Researcher: The target is a type II toxin-antitoxin system RelE/ParE family toxin from Sphingomonas: MSAASWTRRAKADLARADDYYRTIDPRHAYRIGQAAIAAARFLADYPYAGSVLGGPSRKWRIKHTDYLLIYRVTDDGVEIVRMRHAHENWRTDP

The starting design is a 75-residue minibinder: SLAELIQQFDDLRAQFFSVREMIAEIRAKIAALDAGDEAEIAKLRKDVARLEEVSHGVAEEMSDTLDKITAALNQ

Backbone model:
Amino acid sequence: MSAASWTRRAKADLARADDYYRTIDPRHAYRIGQAAIAAARFLADYPYAGSVLGGPSRKWRIKHTDYLLIYRVTDDGVEIVRMRHAHENWRTDP
Amino acid sequence: SLAELIQQFDDLRAQFFSVREMIAEIRAKIAALDAGDEAEIAKLRKDVARLEEVSHGVAEEMSDTLDKITAALNQ
């Protein structure tokens, strides 16, 4: 079975998005979380569906959100490395 | 903003063509299989159907984004 794993940093990204929206629009926070999980599962089944970002990395825009999954292909699926807002300066993150 | 919409459109376009390329590769695999491979062909056709749905959804988002860009340019 295909697997989607999330790095510690990617889990923190998801938590950050959830925390940001929880008090502003809780339904949107829930939708982003569910959509992110669904997108990761889709990519585990179709690891090359995302467009090449650079080096080993690929990206996939999460449907109906402004968030991207940054991921790499693994032997049994994908590893989600980051979840970034589309307008963030992702190149400056440690 | 207009710059943000243009970036969104570019992201969606890259995503659309990546999915279209995958569909083309799977269809080529189907064409290379013979009648004795019916179970594999059925599985690959199911993959194509799923990816065609995804492709259509991305195209819809592209169209919506393009409409927003057009409206911003005309205002």

Where do they meet?

Modeller: The binder's first helix runs past target His87, the strand residues Lys59, Trp60 and Arg61, and a loop carrying Tyr46, Tyr48 and Ala49. Its second helix covers target Phe42, Asp45, Tyr46 and Trp60 and reaches His64. All structures and binding effects here are computed predictions, not experimental findings.

Researcher: Binder Glu4 rests against target His87, and binder Leu51 against Phe42 and Tyr46. Should Glu4Asn+Leu51Tyr be considered a gain-of-binding variant?

Modeller: No, it is predicted to lose binding badly. No reliable bound arrangement emerges, so there are no contacts to explain the loss or assign it to either mutation.

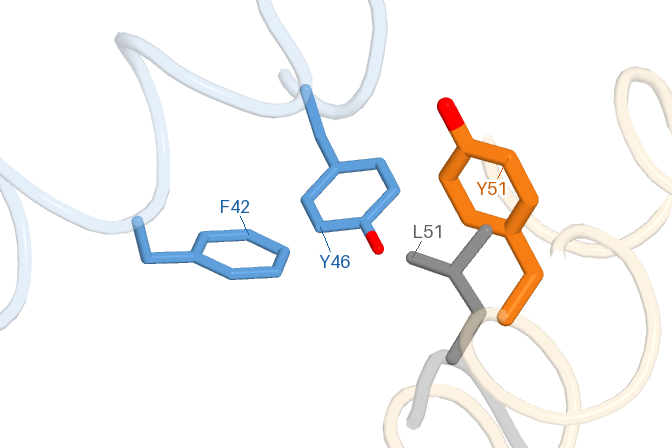
Leu51Tyr beside target Phe42 and Tyr46, with the old side chain gray, the new one orange and target residues blue. Dashes in these pictures mark polar contacts in a single prediction; the text goes by what most predictions agree on, which may be fewer bonds.

Researcher: In the first helix, Gln8 lies against target Arg61, and Ala14 grazes target Ser51. Which binds more tightly, Gln8Lys+Ala14Gly or the starting design?

Modeller: The variant, by prediction, and it becomes the running best. Lys8 stays against Arg61, the Gly14 backbone hydrogen-bonds to Ser51, and binder Asp11 gains a salt bridge to Arg61. Removing a methyl group may let the helix settle closer, though either mutation could be responsible.

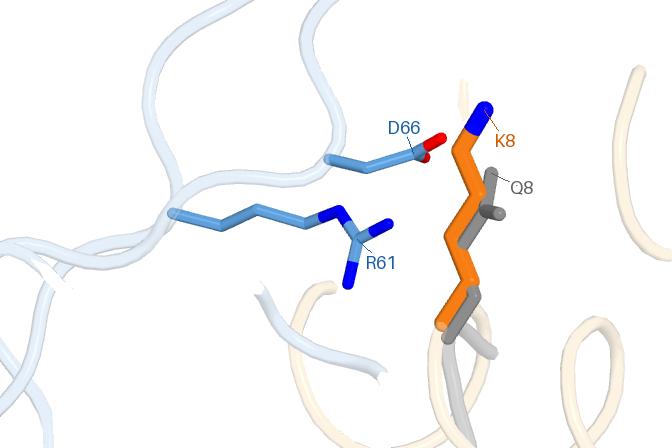
Gln8Lys beside target Arg61 and Asp66.

Researcher: With Lys8 on target Arg61 and Gly14 bonded to target Ser51, does Lys8Gln+Gly14Ser bind less well than the running best?

Modeller: Yes, less well in the prediction. Gln8 and Ser14 keep those same contacts, which leaves the drop unexplained. It suggests that Lys8, Gly14 or both contribute.

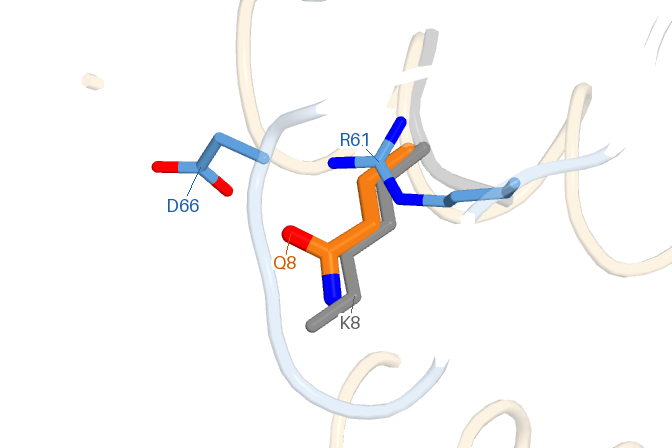
Lys8Gln beside target Arg61 and Asp66.

Researcher: Binder Gln15 lies against target Trp60 and Arg61, hydrogen-bonding to the latter's backbone. Binder Arg50 forms a salt bridge with Asp45 and touches Tyr46. How does Gln15Trp+Arg50Glu change predicted affinity?

Modeller: It falls steeply, and the binder shifts. Trp15 moves to target residues Tyr48 through Ser51, and Glu50 meets Phe42 and Trp60. Binder Glu4 and Lys8 lose their contacts, and Asp11 its bridge to target Lys59. The bulky indole may not fit glutamine's place, and Asp45 may repel the new glutamate.

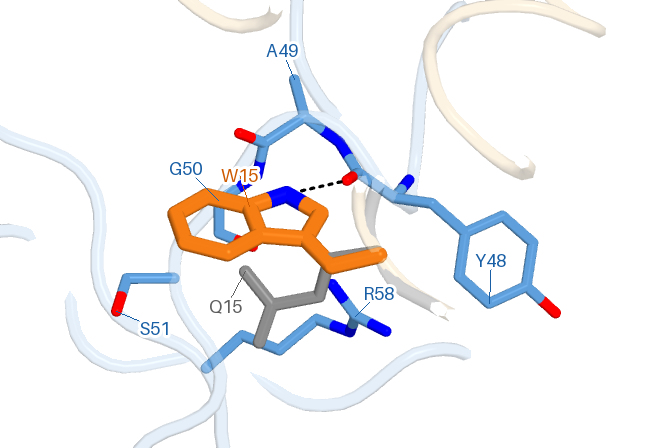
Gln15Trp, with the old binder laid onto the new pose, beside target Tyr48, Ala49, Gly50 and Ser51.

Researcher: Binder Glu4 touches target His87. How does Glu4Gln look for binding?

Modeller: Unremarkable, with predicted binding about unchanged, so Glu4 stays. Glutamine also touches His87, suggesting this contact needs no negative charge.

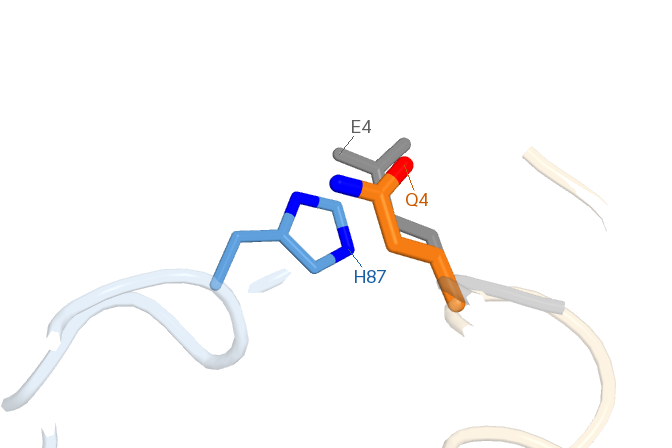
Glu4Gln beside target His87.

Researcher: Binder Val19 contacts target Trp60, while Leu51 sits on target Phe42 and Tyr46. Is Val19Ala+Leu51Met a gain-of-binding variant?

Modeller: No, the predicted loss is large. Met51 keeps both aromatic partners, but Ala19 makes no lasting contact, and binder Ser18 loses its hydrogen bonds to the backbone of target Tyr48 and Ala49. Alanine probably leaves a gap over Trp60, though methionine may also cost something.

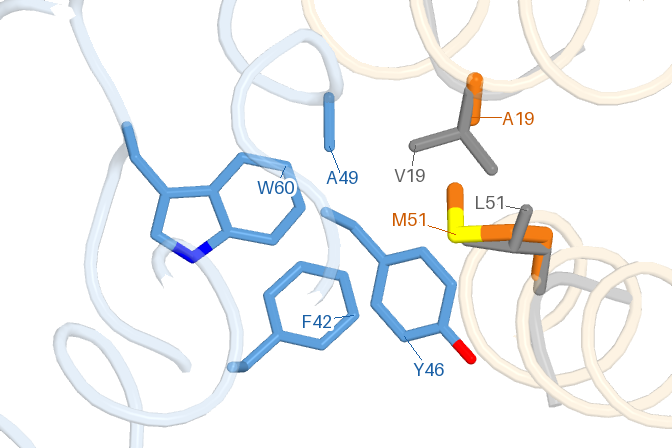
Val19Ala+Leu51Met among target Phe42, Tyr46, Ala49 and Trp60.

Researcher: Glu4 still meets target His87, and Leu51 the same two rings. Which binds more tightly, Glu4Tyr+Leu51Tyr or the running best?

Modeller: The running best, by a wide predicted margin. Tyr4 hydrogen-bonds to target Arg61 and Asp66, and Tyr51 trades Phe42 for Ala49. Binder Met22 loses Tyr46 and Ala49, and Arg50 its salt bridge. Both Leu51Tyr variants fare badly, suggesting crowding there, although neither isolates it.

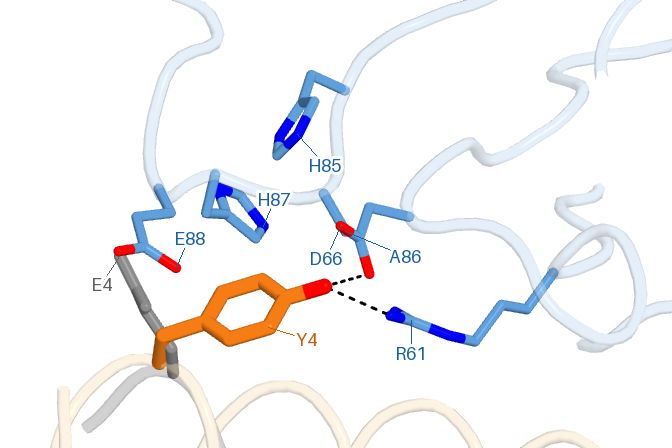
Glu4Tyr near target Arg61, Asp66 and His87.

Researcher: Binder Met22 lies against the target loop at Tyr46, Tyr48 and Ala49. Does Met22Trp bind less well than the running best?

Modeller: Yes, far less well, as modelled. Tryptophan keeps those partners and adds target Pro47, but binder Leu12 loses Arg61 and binder Arg50 loses its bridge to Asp45. The large ring may wedge the helices out of position.

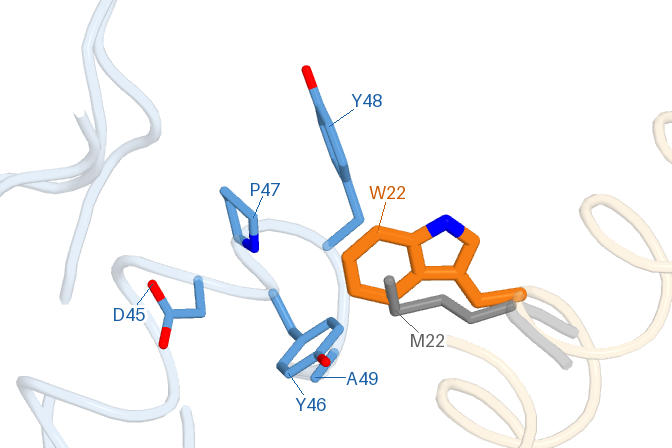
Met22Trp beside target Tyr46, Pro47, Tyr48 and Ala49.

Researcher: Glu61, in the second helix, leans on target His64. Describe the change in predicted affinity from Glu61Tyr.

Modeller: Predicted affinity falls. Tyrosine still touches His64, so the contacts offer no clear cause. An acid may simply suit the neighborhood of target Lys63 better.

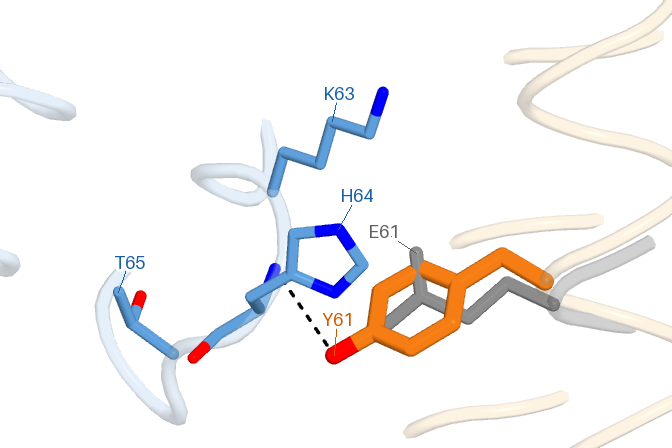
Glu61Tyr beside target Lys63, His64 and Thr65.

Researcher: Binder Gln7 has no stable partner, while Ser18 hydrogen-bonds to the backbone of target Tyr48 and Ala49. How does Gln7Arg+Ser18Ala look?

Modeller: Poor; predicted binding deteriorates. Arg7 bonds to the backbone of target Ala86, but Ala18 only brushes Ala49. Binder Leu12 loses Arg61, and binder Val19 and Val54 lose Trp60. Removing the hydroxyl may loosen the fit, though the arginine's effect cannot be separated.

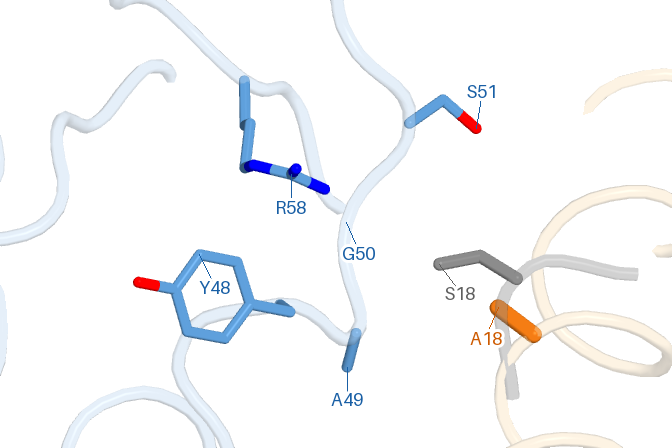
Ser18Ala beside target Tyr48, Ala49, Gly50 and Ser51.

Researcher: Binder Asp47 both touches and hydrogen-bonds to target Tyr46. Should Asp47Ile count as a gain-of-binding variant?

Modeller: No, it loses a great deal of predicted binding. Isoleucine hardly reaches Tyr46, and binder Leu12's contact and Arg50's salt bridge disappear. Its side chain cannot accept a hydrogen bond, which probably removes an anchor for the second helix.

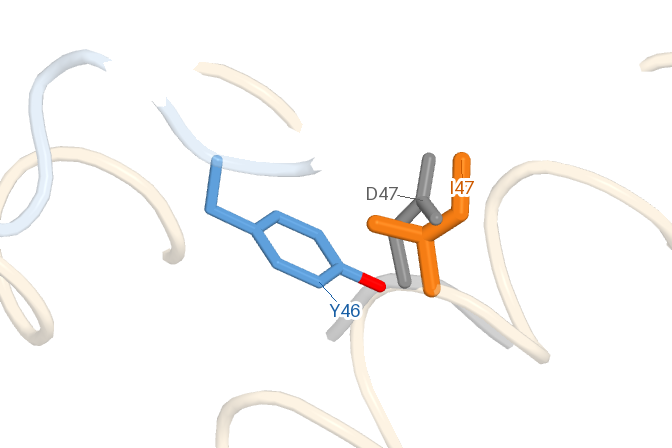
Asp47Ile beside target Tyr46.

Researcher: Binder Lys8 lies along target Arg61. Compare Lys8Trp with the running best: which binds more tightly?

Modeller: The running best is predicted to, by far. Trp8 touches target Arg61, Leu68 and Ala86, while Arg61 switches its salt bridge from binder Asp11 to Glu61. The ring may push that arginine into a less useful position, outweighing the added contacts.

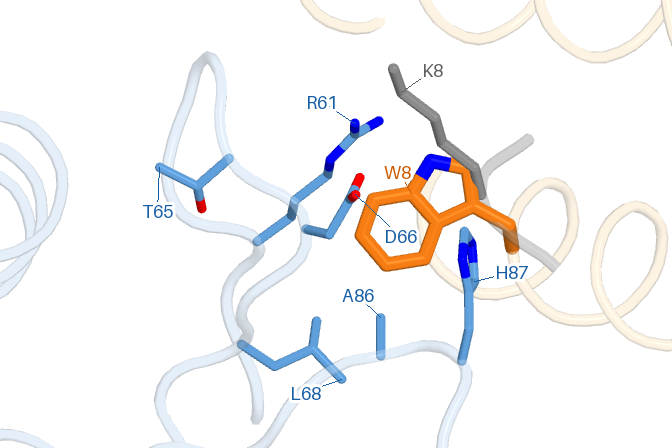
Lys8Trp near target Arg61, Leu68 and Ala86.

Researcher: Binder Val19 touches target Trp60, while Leu66, in the second helix, has no regular target contact. Does Val19Leu+Leu66Lys bind less well?

Modeller: No, it is predicted to bind better, and both mutations carry forward. Leu19 sits on Trp60, and Lys66 has no steady partner either. The longer leucine plausibly fills the space over the ring more fully, but an indirect effect of Lys66 remains possible.

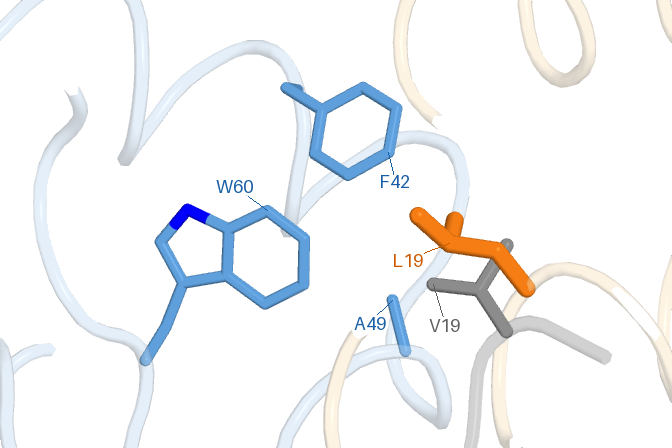
Val19Leu beside target Phe42, Ala49 and Trp60.

Researcher: Binder Leu19 now covers target Trp60, and Leu51 covers target Phe42 and Tyr46. What does Leu19Pro+Leu51His do to predicted affinity?

Modeller: It falls sharply, with no dependable placement of the binder. From chemistry alone, proline probably disrupts the first helix, and histidine brings polarity into a hydrophobic patch.

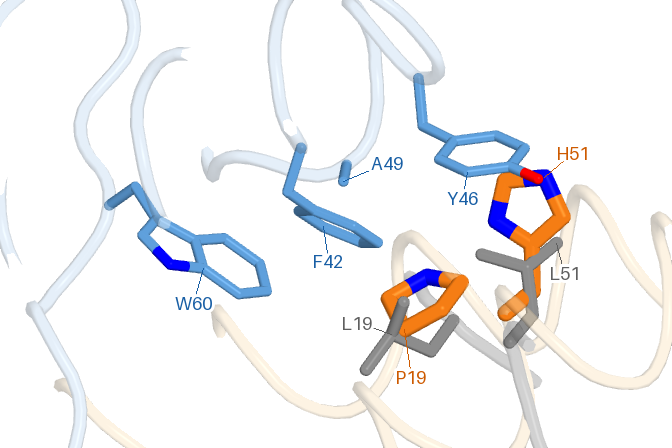
Leu19Pro+Leu51His laid onto the earlier design's pose, with target Phe42, Tyr46, Ala49 and Trp60.

Researcher: In the running best, Met22 touches target Tyr46 and Ala49. How does Met22Val look for binding?

Modeller: Promising: predicted binding improves, making this the running best. Val22 rests on target Tyr48, although binder Ser18 gives up its bonds to the Tyr48 and Ala49 backbone. Given the tryptophan result, a compact side chain seems to fit this loop better.

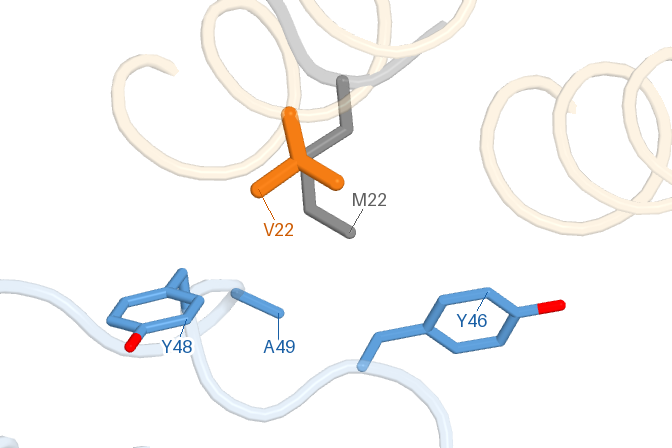
Met22Val beside target Tyr46, Tyr48 and Ala49.

Researcher: Binder Asp47 retains its contact and hydrogen bond with target Tyr46. Is Asp47Phe a gain-of-binding variant?

Modeller: No, computed binding is much weaker. Phenylalanine lies against Tyr46 without the hydrogen bond. As with isoleucine, hydrophobic surface appears unable to replace that polar link.

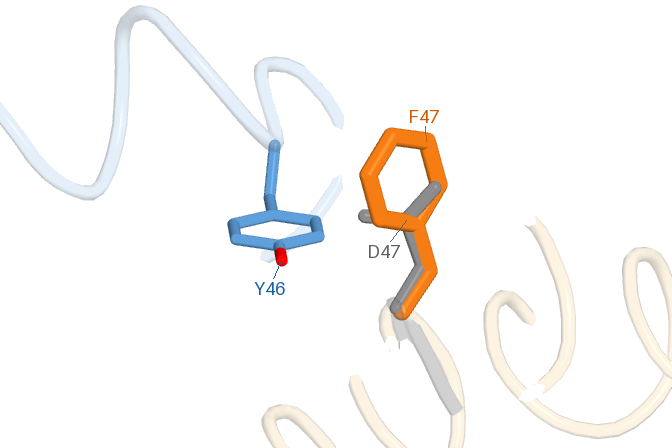
Asp47Phe beside target Tyr46.

Researcher: Binder Glu61 currently hydrogen-bonds to the backbone of target His64. Which binds more tightly, Glu61Asp or the running best?

Modeller: Neither; the predictions look equivalent, and Glu61 stays. The shorter aspartate only skims target Lys63, while target Arg61 gains packing from binder Asp11 and loses it from Leu12. Since tyrosine does worse, charge may matter more here than the hydrogen bond.

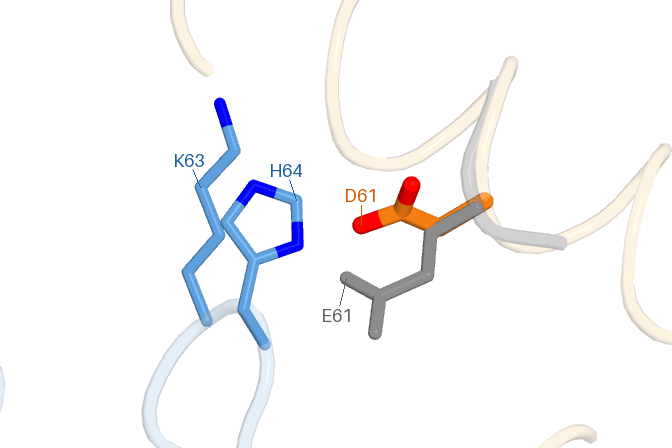
Glu61Asp beside target Lys63 and His64.

Researcher: Binder Arg50 pairs with target Asp45 and leans on Tyr46. Does Arg50Tyr bind less well than the running best?

Modeller: No, about as well by prediction, and Arg50 is kept. Tyr50 lies against target Phe42 and Tyr46, binder Asp11 gains packing with Arg61, and binder Val54 loses Trp60. Aromatic contact may compensate for the missing salt bridge.

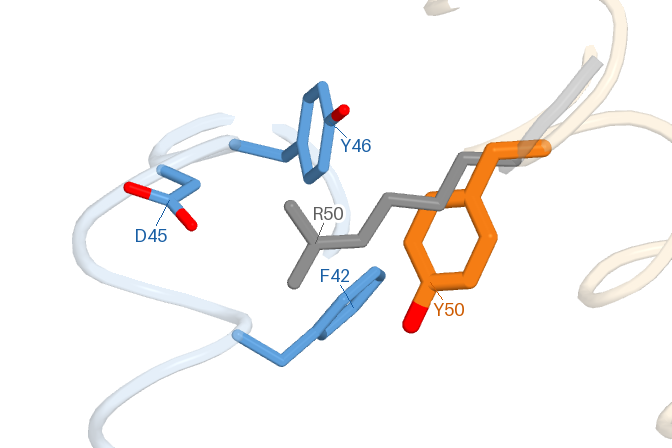
Arg50Tyr beside target Phe42, Asp45 and Tyr46.

Researcher: Which design is best overall?

Modeller: The one carrying Gln8Lys+Ala14Gly+Val19Leu+Met22Val+Leu66Lys. It is predicted to bind far better than the start, with a confidently modelled interface: SLAELIQKFDDLRGQFFSLREVIAEIRAKIAALDAGDEAEIAKLRKDVARLEEVSHGVAEEMSDTKDKITAALNQ

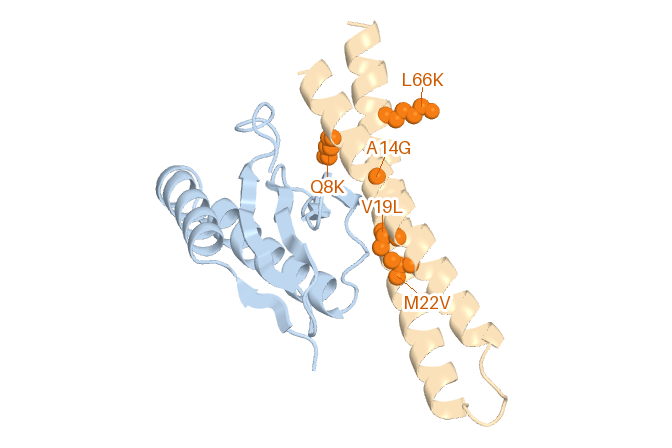
The final complex, with the target pale blue, the binder pale orange and side chains that differ from the start as orange spheres.

Researcher: What does this target want from a binder?

Modeller: The predictions favor moderately sized aliphatic side chains on the target's aromatic rings: binder Leu19 on Trp60, Val22 on Tyr48, Leu51 on Phe42 and Tyr46, and Val54 on Phe42 and Trp60. Around these they favor polar anchors, most clearly binder Asp47 bonded to Tyr46. Binder Gln15 and Ser18 hold the target backbone at Arg61 and Gly50, and binder Asp11 bridges Lys59 and Arg61. Binder Lys8 and Gly14 are favored as a pair. There is latitude for glutamine at binder position 4, tyrosine at 50 and either acid at 61.

The predictions disfavor tryptophan at binder positions 8 and 22, even though it touches more of the target, along with hydrophobic replacements at 47 and tyrosine at 61. On evidence from paired mutations only, they also argue against alanine or proline at 19, alanine at 18, tryptophan at 15, glutamate at 50, and tyrosine, methionine or histidine at 51.